Engineer: The target is a 2Fe-2S iron-sulfur cluster binding domain-containing protein from Cellvibrionales: MPKLVFENIDGSEQIVEAPVGHSVMLCAVEANVEAILADCGGACSCATCHCYVEGGVFPDPDPIESQMLGLVEDLKPESRLSCQLDVTDEMDGLRIKLPASQG

The starting design is a 77-residue minibinder: SERERRRAIYRRLLREAKKEFRMDFVEYVEAKEELKEAKRKDPGSKRAKELQEEVNFFYNLLIKQANEINELKRLLQ

Backbone model:
């Protein structure tokens, strides 16, 4: 079972077991990752699922994710929506950086 | 001016379209997550088929909404 490393803006990390086929967002929610939980429980949860991931690991964003990414705060080239990122068994040790706020 | 009035209308329409897109995006993601769970339990179930139809509906709706947002952005350039 791959493990994901969630890195908060303050540099603290949380290692999370990530069942293959789950989204990165689901893994964070099940592991009580606070940056995701604080916002993802609300009505506009997908805008609050914003994270940073190195390019080339996941397929490029589809048109829907790309459009939604245009609405987030602190957009960077490595920005993704964690609800759109599905875990594969090749992702053990993958680092997921969390923004200061999900905005 | 007439140009300033027209741009004010487009900005309002853009704000409304973005709001609708965000709301429908949430529904789309929720349906996708429910579909994954339904398929895990029984991929051929009536529930899984209904959820697949819901996901398809929202995907197509979101594509249309994204195109509208992009056209409004173009008109405001």
């Amino acid at each position: 079972m791959p493990k994901l490393v969630f890195e908060n803006i303050d540099g603290s990390e949380q290692i999370v077991e990530a069942p293959v086929g789950h989204s990165v967002m689901l893994c964070a929610v099940e592991a009580n990752v606070e940056a995701i939980l604080a916002d993802c429980g609300g009505a506009c949860s997908c805008a609050t699922c914003h994270c940073y991931v190195e390019g080339g690991v996941f397929p490029d964003p589809d048109p829907i994710e790309s459009q939604m990414l245009g609405l987030v705060e602190d957009l960077k080239p490595e920005s993704r929506l964690s609800c759109q990122l599905d875990v594969t068994d090749e992702m053990d040790g993958l680092r997921i950086k969390l923004p200061a706020s999900q905005g | 001016s007439e140009r300033e009035r027209r741009r004010a209308i487009y900005r309002r329409l853009l704000r409304e379209a973005k709001k609708e897109f965000r709301m429908d995006f949430v529904e789309y993601v929720e349906a996708k997550e429910e579909l994954k769970e339904a398929k895990r339990k029984d991929p051929g179930s009536k529930r899984a088929k209904e959820l697949q139809e819901e996901v398809n509906f929202f995907y197509n709706l979101l594509i249309k909404q994204a195109n509208e947002i992009n056209e409004l952005k173009r008109l405001l350039q």

Where do they meet?

Analyst: Nothing here is measured; all structures and effects on binding are computed predictions. The binder's first helix lays F21, F25 and V29 across a largely nonpolar target patch that includes I64, M68, L81 and C83. Further along, binder K32, E33 and K36 make polar contacts with target Q84, S23 and D86, respectively. The second helix meets target I64 and Q67. Each round modifies the current lead, the best design so far.

Engineer: Binder E33 hydrogen-bonds to target S23, and L62 rests against target I64. Could E33D+L62A weaken the interaction?

Analyst: Yes, it is predicted to, so the starting design stays. A62 still touches target I64, and binder F21 now does too, but D33 has no steady partner. Aspartate may be too short to reach the serine, though either replacement could be responsible.

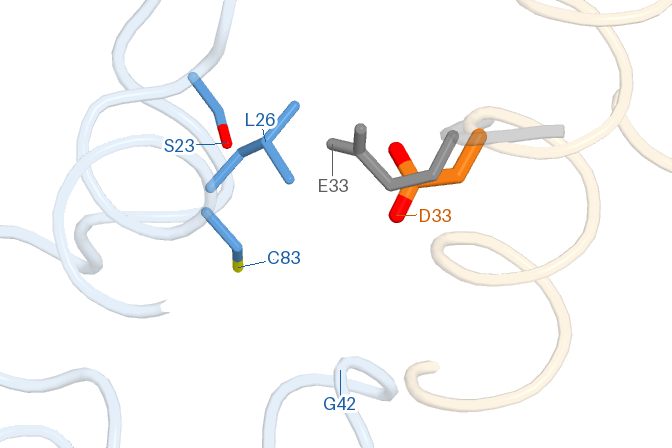
E33D near target S23, L26, G42 and C83, with the old side chain gray, the new one orange and target residues blue. The close-ups each come from a single predicted structure, whose polar contacts are dashed; the discussion ignores those that don't recur across predictions.

Engineer: Binder P43 sits in a loop without steady target contact, while Y59 leans on target I64. Verdict on P43A+Y59R?

Analyst: Neutral in the prediction, and neither is kept. R59 still meets target I64, perhaps because arginine's hydrocarbon stem can stand in for the ring.

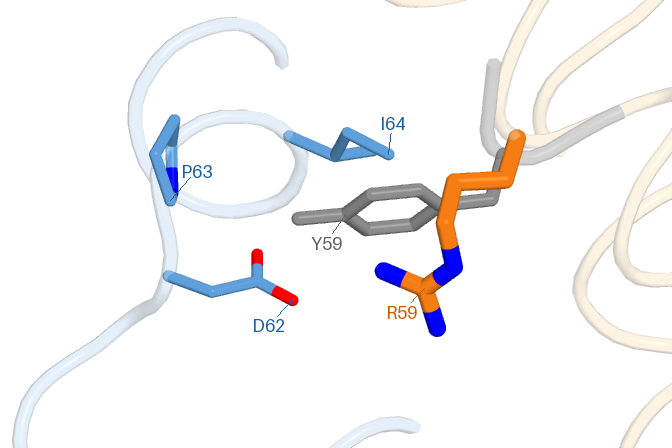
Y59R beside target D62, P63 and I64.

Engineer: Binder V26 touches target C44, and L62 touches target I64. Could you say whether V26I+L62Y is favourable for binding?

Analyst: No, it is predicted to be strongly unfavourable. The binder cannot be placed reliably, so there are no new contacts to interpret. Both side chains grow, which may crowd the interface.

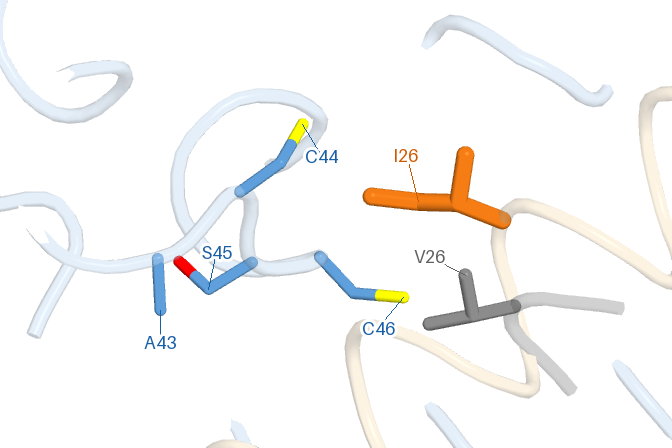
V26I beside target A43, C44, S45 and C46.

Engineer: Binder K18 lies against target L71. So if I introduce K18R+L62R, again changing the leucine on target I64, does binding go down?

Analyst: Yes, predicted binding drops sharply, leaving no trustworthy complex. K18R preserves the charge, whereas L62R brings one to a nonpolar contact, making it the likelier cause.

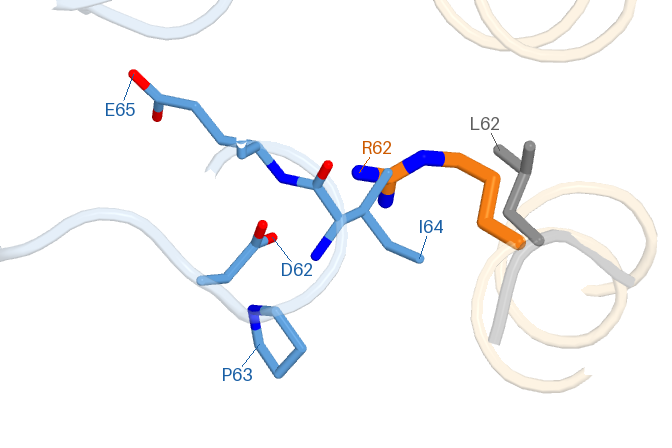
L62R overlaid on the earlier design's pose, near target D62, P63, I64 and E65.

Engineer: Binder R22 contacts target M68 and L71, while F25 nestles among target I64, M68, L81, C83 and Q84. Could R22Q+F25L weaken the interaction?

Analyst: Yes, a large loss is expected, and the binding geometry becomes uncertain. Leucine probably cannot fill the space the ring occupies, although shortening residue 22 may also contribute.

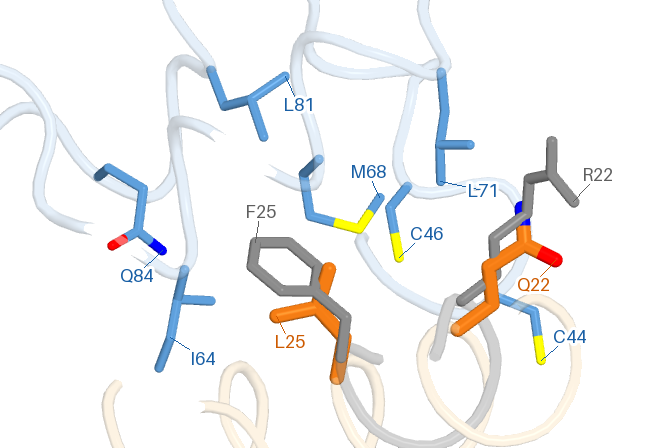
F25L and R22Q among target residues including I64, M68, L71, L81 and Q84.

Engineer: Binder F21 covers target Q67 and M68, and I63 on the second helix meets target I64. Verdict on F21L+I63F?

Analyst: Highly detrimental, as modelled. L21 retains only target M68, F63 shifts to target P63, and binder R22 loses target M68. Shrinking one side chain while enlarging another may disturb how the helices sit.

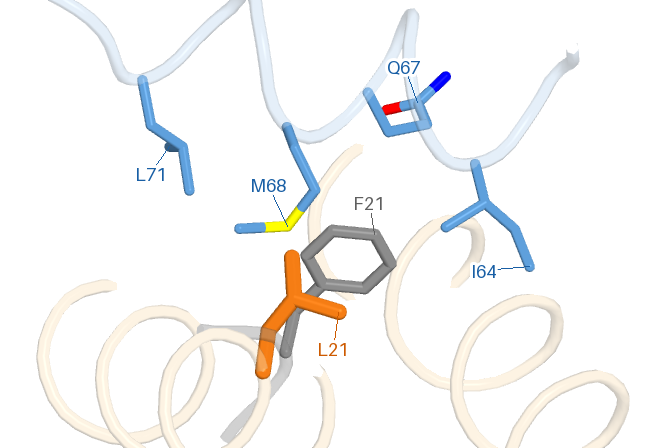
F21L with target I64, Q67, M68 and L71.

Engineer: Binder K36 forms a salt bridge with target D86, while I69 only grazes target Q67. Is K36L+I69V a favourable change?

Analyst: No, the prediction is unfavourable. L36 merely brushes target G21, and V69 stays at the margin of target Q67. Leucine cannot pair with a carboxylate, so the missing salt bridge is the likely cost.

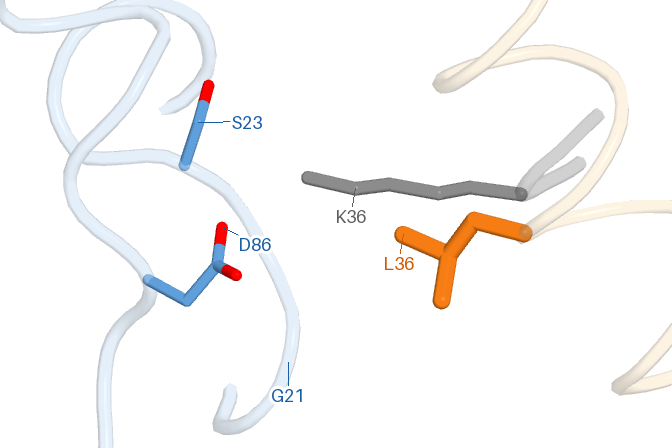
K36L near target G21, S23 and D86.

Engineer: Binder F25 fills the patch around target M68 and C83, with V26 against target C44. If I introduce F25A+V26A, does binding go down?

Analyst: Yes, computed binding falls steeply, and no dependable arrangement emerges. Two methyl side chains presumably leave too little nonpolar surface to seat the first helix.

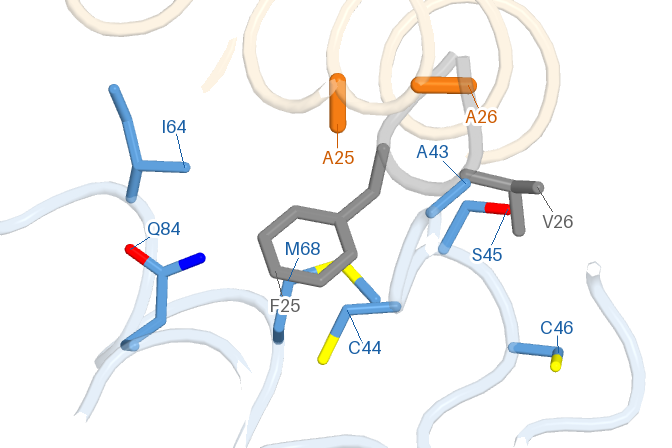
F25A and V26A with target residues including C44, I64, M68 and Q84.

Engineer: Take that same central F25, and binder I69 at the fringe of target Q67. Could F25W+I69V weaken the interaction?

Analyst: Unlikely; it is predicted to stay similar, so the starting design remains the current lead. W25 keeps the phenylalanine's partners, adds target A47 and E65, and hydrogen-bonds to the A47 backbone. V69 still skims target Q67. The site seems to accept a larger aromatic ring, but the extra contacts bring no evident gain.

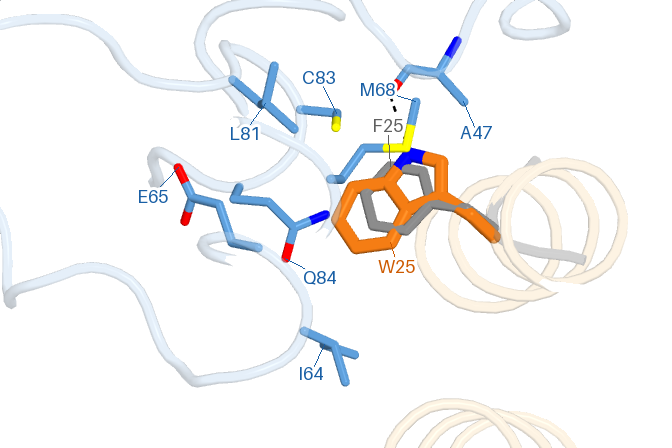
F25W among target A47, I64, E65, M68, L81, C83 and Q84.

Engineer: Binder E30 and E37, on the first helix, have no lasting contact with the target. Verdict on E30R+E37A?

Analyst: Beneficial in the prediction, and this becomes the current lead. Neither R30 nor A37 gains a steady partner, so contacts don't explain it. Removing two negative charges and adding a positive one might suit this acidic target at longer range.

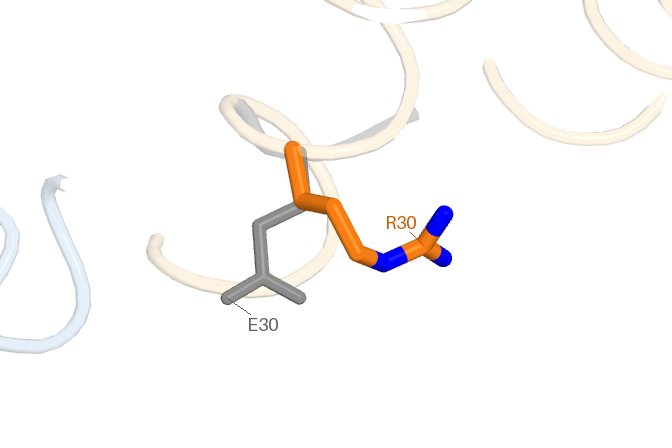
E30R, with no target residue close enough to be drawn.

Engineer: In this lead, binder V29 sits against target C44 and C83, and L62 against target I64. Would V29I+L62F be favourable?

Analyst: No, it is computed to be very unfavourable, with no convincing placement of the binder. Both replacements remain nonpolar, so added bulk or altered shape is the plausible problem.

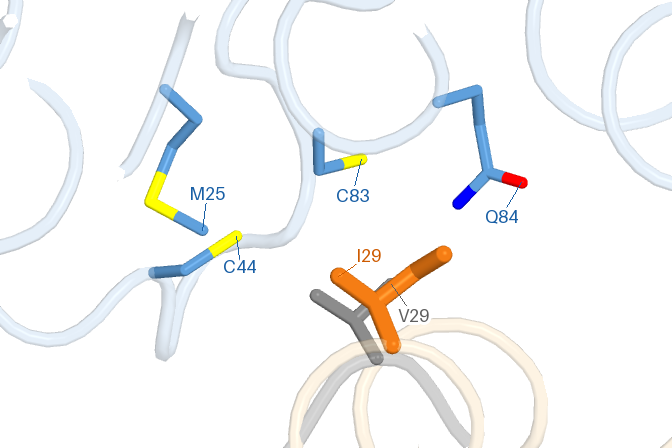
V29I overlaid on the earlier design's pose, near target M25, C44, C83 and Q84.

Engineer: Binder V26 now touches target S45, and K36 still pairs with target D86. So with V26N+K36H, does binding go down?

Analyst: Yes, it is expected to drop. N26 lies along target S45, C46 and A47, hydrogen-bonding to the S45 and A47 backbones. However, H36 hardly reaches target G21 and D86, and binder Y28 loses its packing against target I64. The new bonds apparently fail to offset those losses.

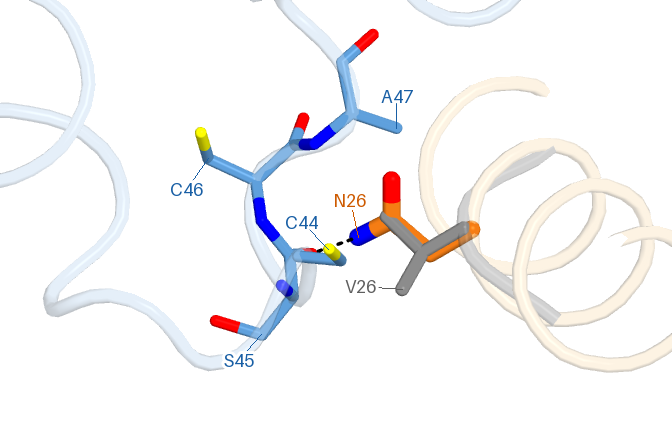
V26N beside target C44, S45, C46 and A47.

Engineer: Binder K36 has that salt bridge to target D86, and A66 touches target Q67. Could K36R+A66V weaken the interaction?

Analyst: Unlikely; it is predicted to strengthen it, and both join the current lead. R36 keeps the bridge, rests on target S23 and hydrogen-bonds to the target's C83 backbone. V66 spans target P63 and Q67. Binder F21 gains target I64, binder I63 gains target P63, and binder R40 bonds to the target's G21 backbone. Arginine's extra hydrogen-bond donors and valine's modest bulk may both help.

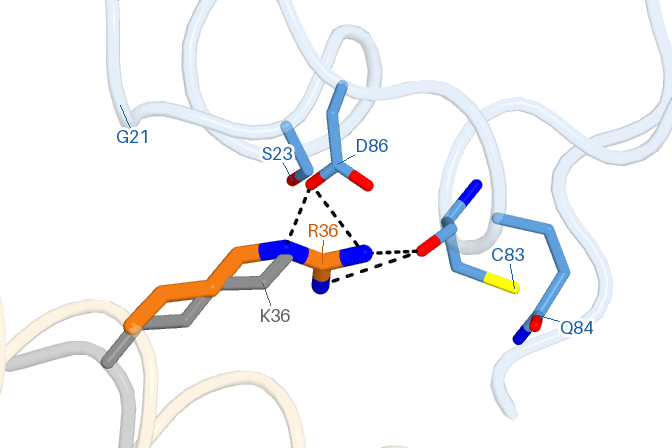
K36R with target G21, S23, C83, Q84 and D86.

Engineer: Binder E33 bonds to target S23 and now touches target M25, while L62 remains on target I64. Verdict on E33S+L62Y?

Analyst: Severely detrimental by prediction, with no reliable bound structure. Serine may be too short to keep the hydrogen bond, and tyrosine at 62 again accompanies a large loss, suggesting crowding.

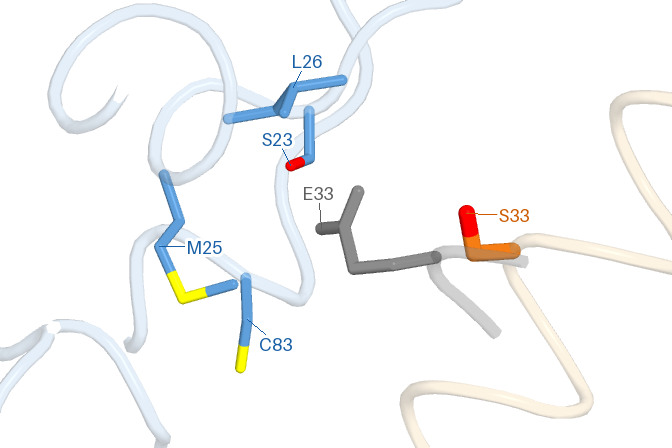
E33S near target S23, M25, L26 and C83.

Engineer: Binder F25 now contacts target A47, I64, M68, L81 and C83. Binder R40 bonds to the target's G21 backbone and leans on its H22. Is F25L+R40M favourable?

Analyst: No, modelled binding is far poorer, and the binder's position is unresolved. Losing the ring probably hollows out the interface, and methionine cannot donate arginine's side-chain hydrogen bonds.

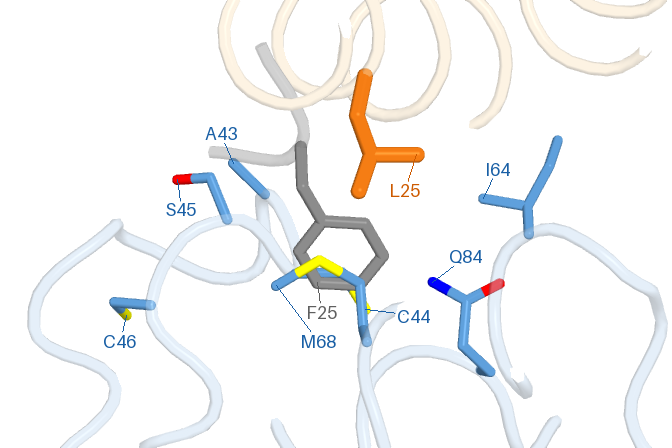
F25L among target residues including C44, I64, M68 and Q84.

Engineer: Binder K32 hydrogen-bonds to target Q84, and I69 now sits against target Q67. If I introduce K32Q+I69L, does binding go down?

Analyst: No, predicted binding goes up, and both are carried forward. Q32 and L69 keep those same contacts, while binder K73 gains a hydrogen bond to target Q67. The bond to target Q84 seems not to need a charge, and leucine may settle the second helix, but their contributions can't be separated.

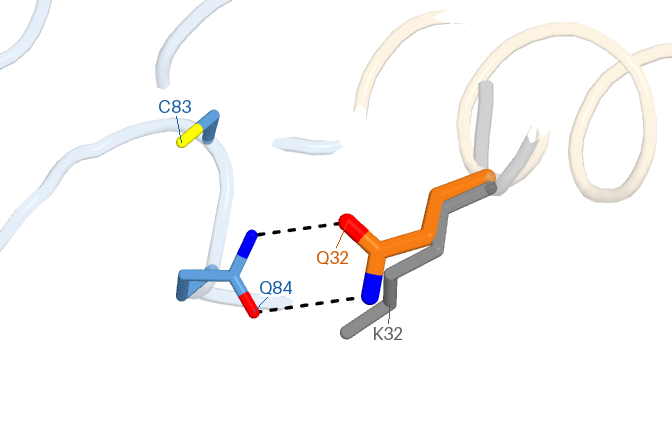
K32Q beside target C83 and Q84.

Engineer: Binder F21 spans target I64, Q67 and M68, while Y28 just brushes target D62, I64 and Q84. Could F21L+Y28R weaken the interaction?

Analyst: Yes, weaker binding is expected. R28 forms a salt bridge with target D62, and binder V66 picks up target I64, but L21 loses that isoleucine. The new bridge may not repay the loss of aromatic packing.

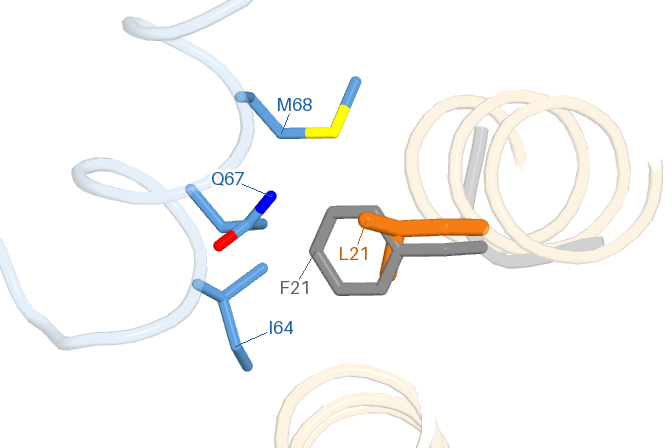
F21L against target I64, Q67 and M68.

Engineer: The current lead keeps F21 on target I64, Q67 and M68, and Q32 bonded to target Q84. Verdict on F21M+Q32K?

Analyst: Detrimental, as computed. Both new residues retain those partners. Binder V26 gains target S45 and binder V66 gains target I64, while binder R22 loses target L71. The contacts offer no clear explanation; flexible methionine may fit less snugly than a ring, or restoring lysine may carry a cost.

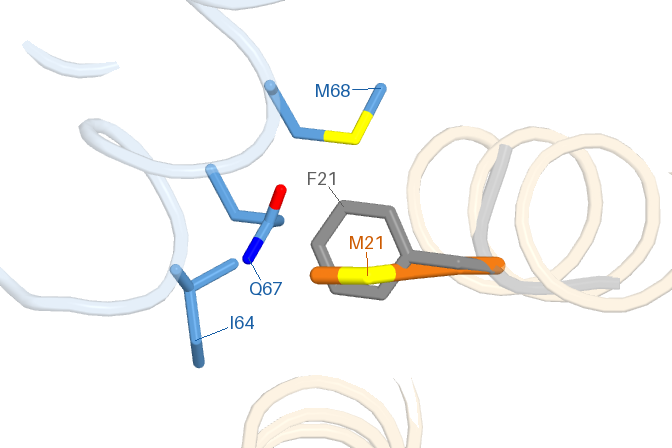
F21M against target I64, Q67 and M68.

Engineer: Which design comes out best overall?

Analyst: The one carrying E30R+K32Q+K36R+E37A+A66V+I69L. It is predicted to be far better than the start, with a confidently modelled interface. Its sequence is: SERERRRAIYRRLLREAKKEFRMDFVEYVRAQEELRAAKRKDPGSKRAKELQEEVNFFYNLLIKQVNELNELKRLLQ

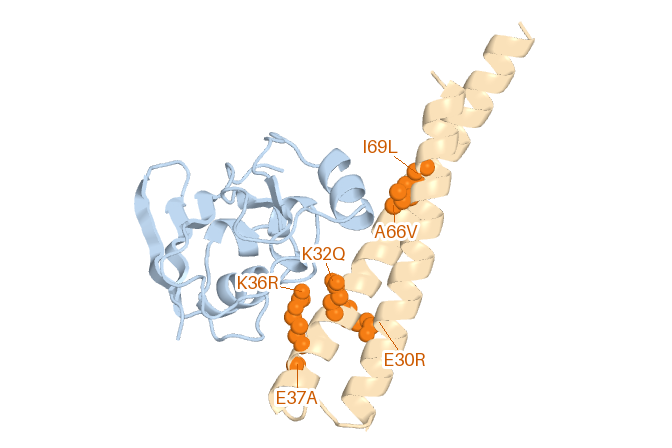
The whole final complex, with the target pale blue, the binder pale orange and side chains that differ from the start as orange spheres.

Engineer: What does this target want from a binder?

Analyst: The predictions favour an aromatic core: binder F25 in the patch formed by target I64, M68, L81 and C83, with tryptophan apparently tolerated, and binder F21 over target I64, Q67 and M68. Around it they favour moderate aliphatic side chains, with binder V29 on target C83, and binder L62, I63, V66 and L69 along target P63, I64 and Q67.

At the rim, they favour polar side chains with enough reach: binder Q32 for target Q84, E33 for target S23, R36 for target D86 and the C83 backbone, R40 for the target's G21 backbone, and K73 for target Q67. Less negative charge at binder positions 30 and 37 may also help.

They argue against removing the rings at binder 21 and 25, giving up the salt bridge at 36, shortening 33, or putting an aromatic or arginine at 62. Since every round pairs two replacements, these preferences are inferences, and added contacts alone do not guarantee better predicted binding.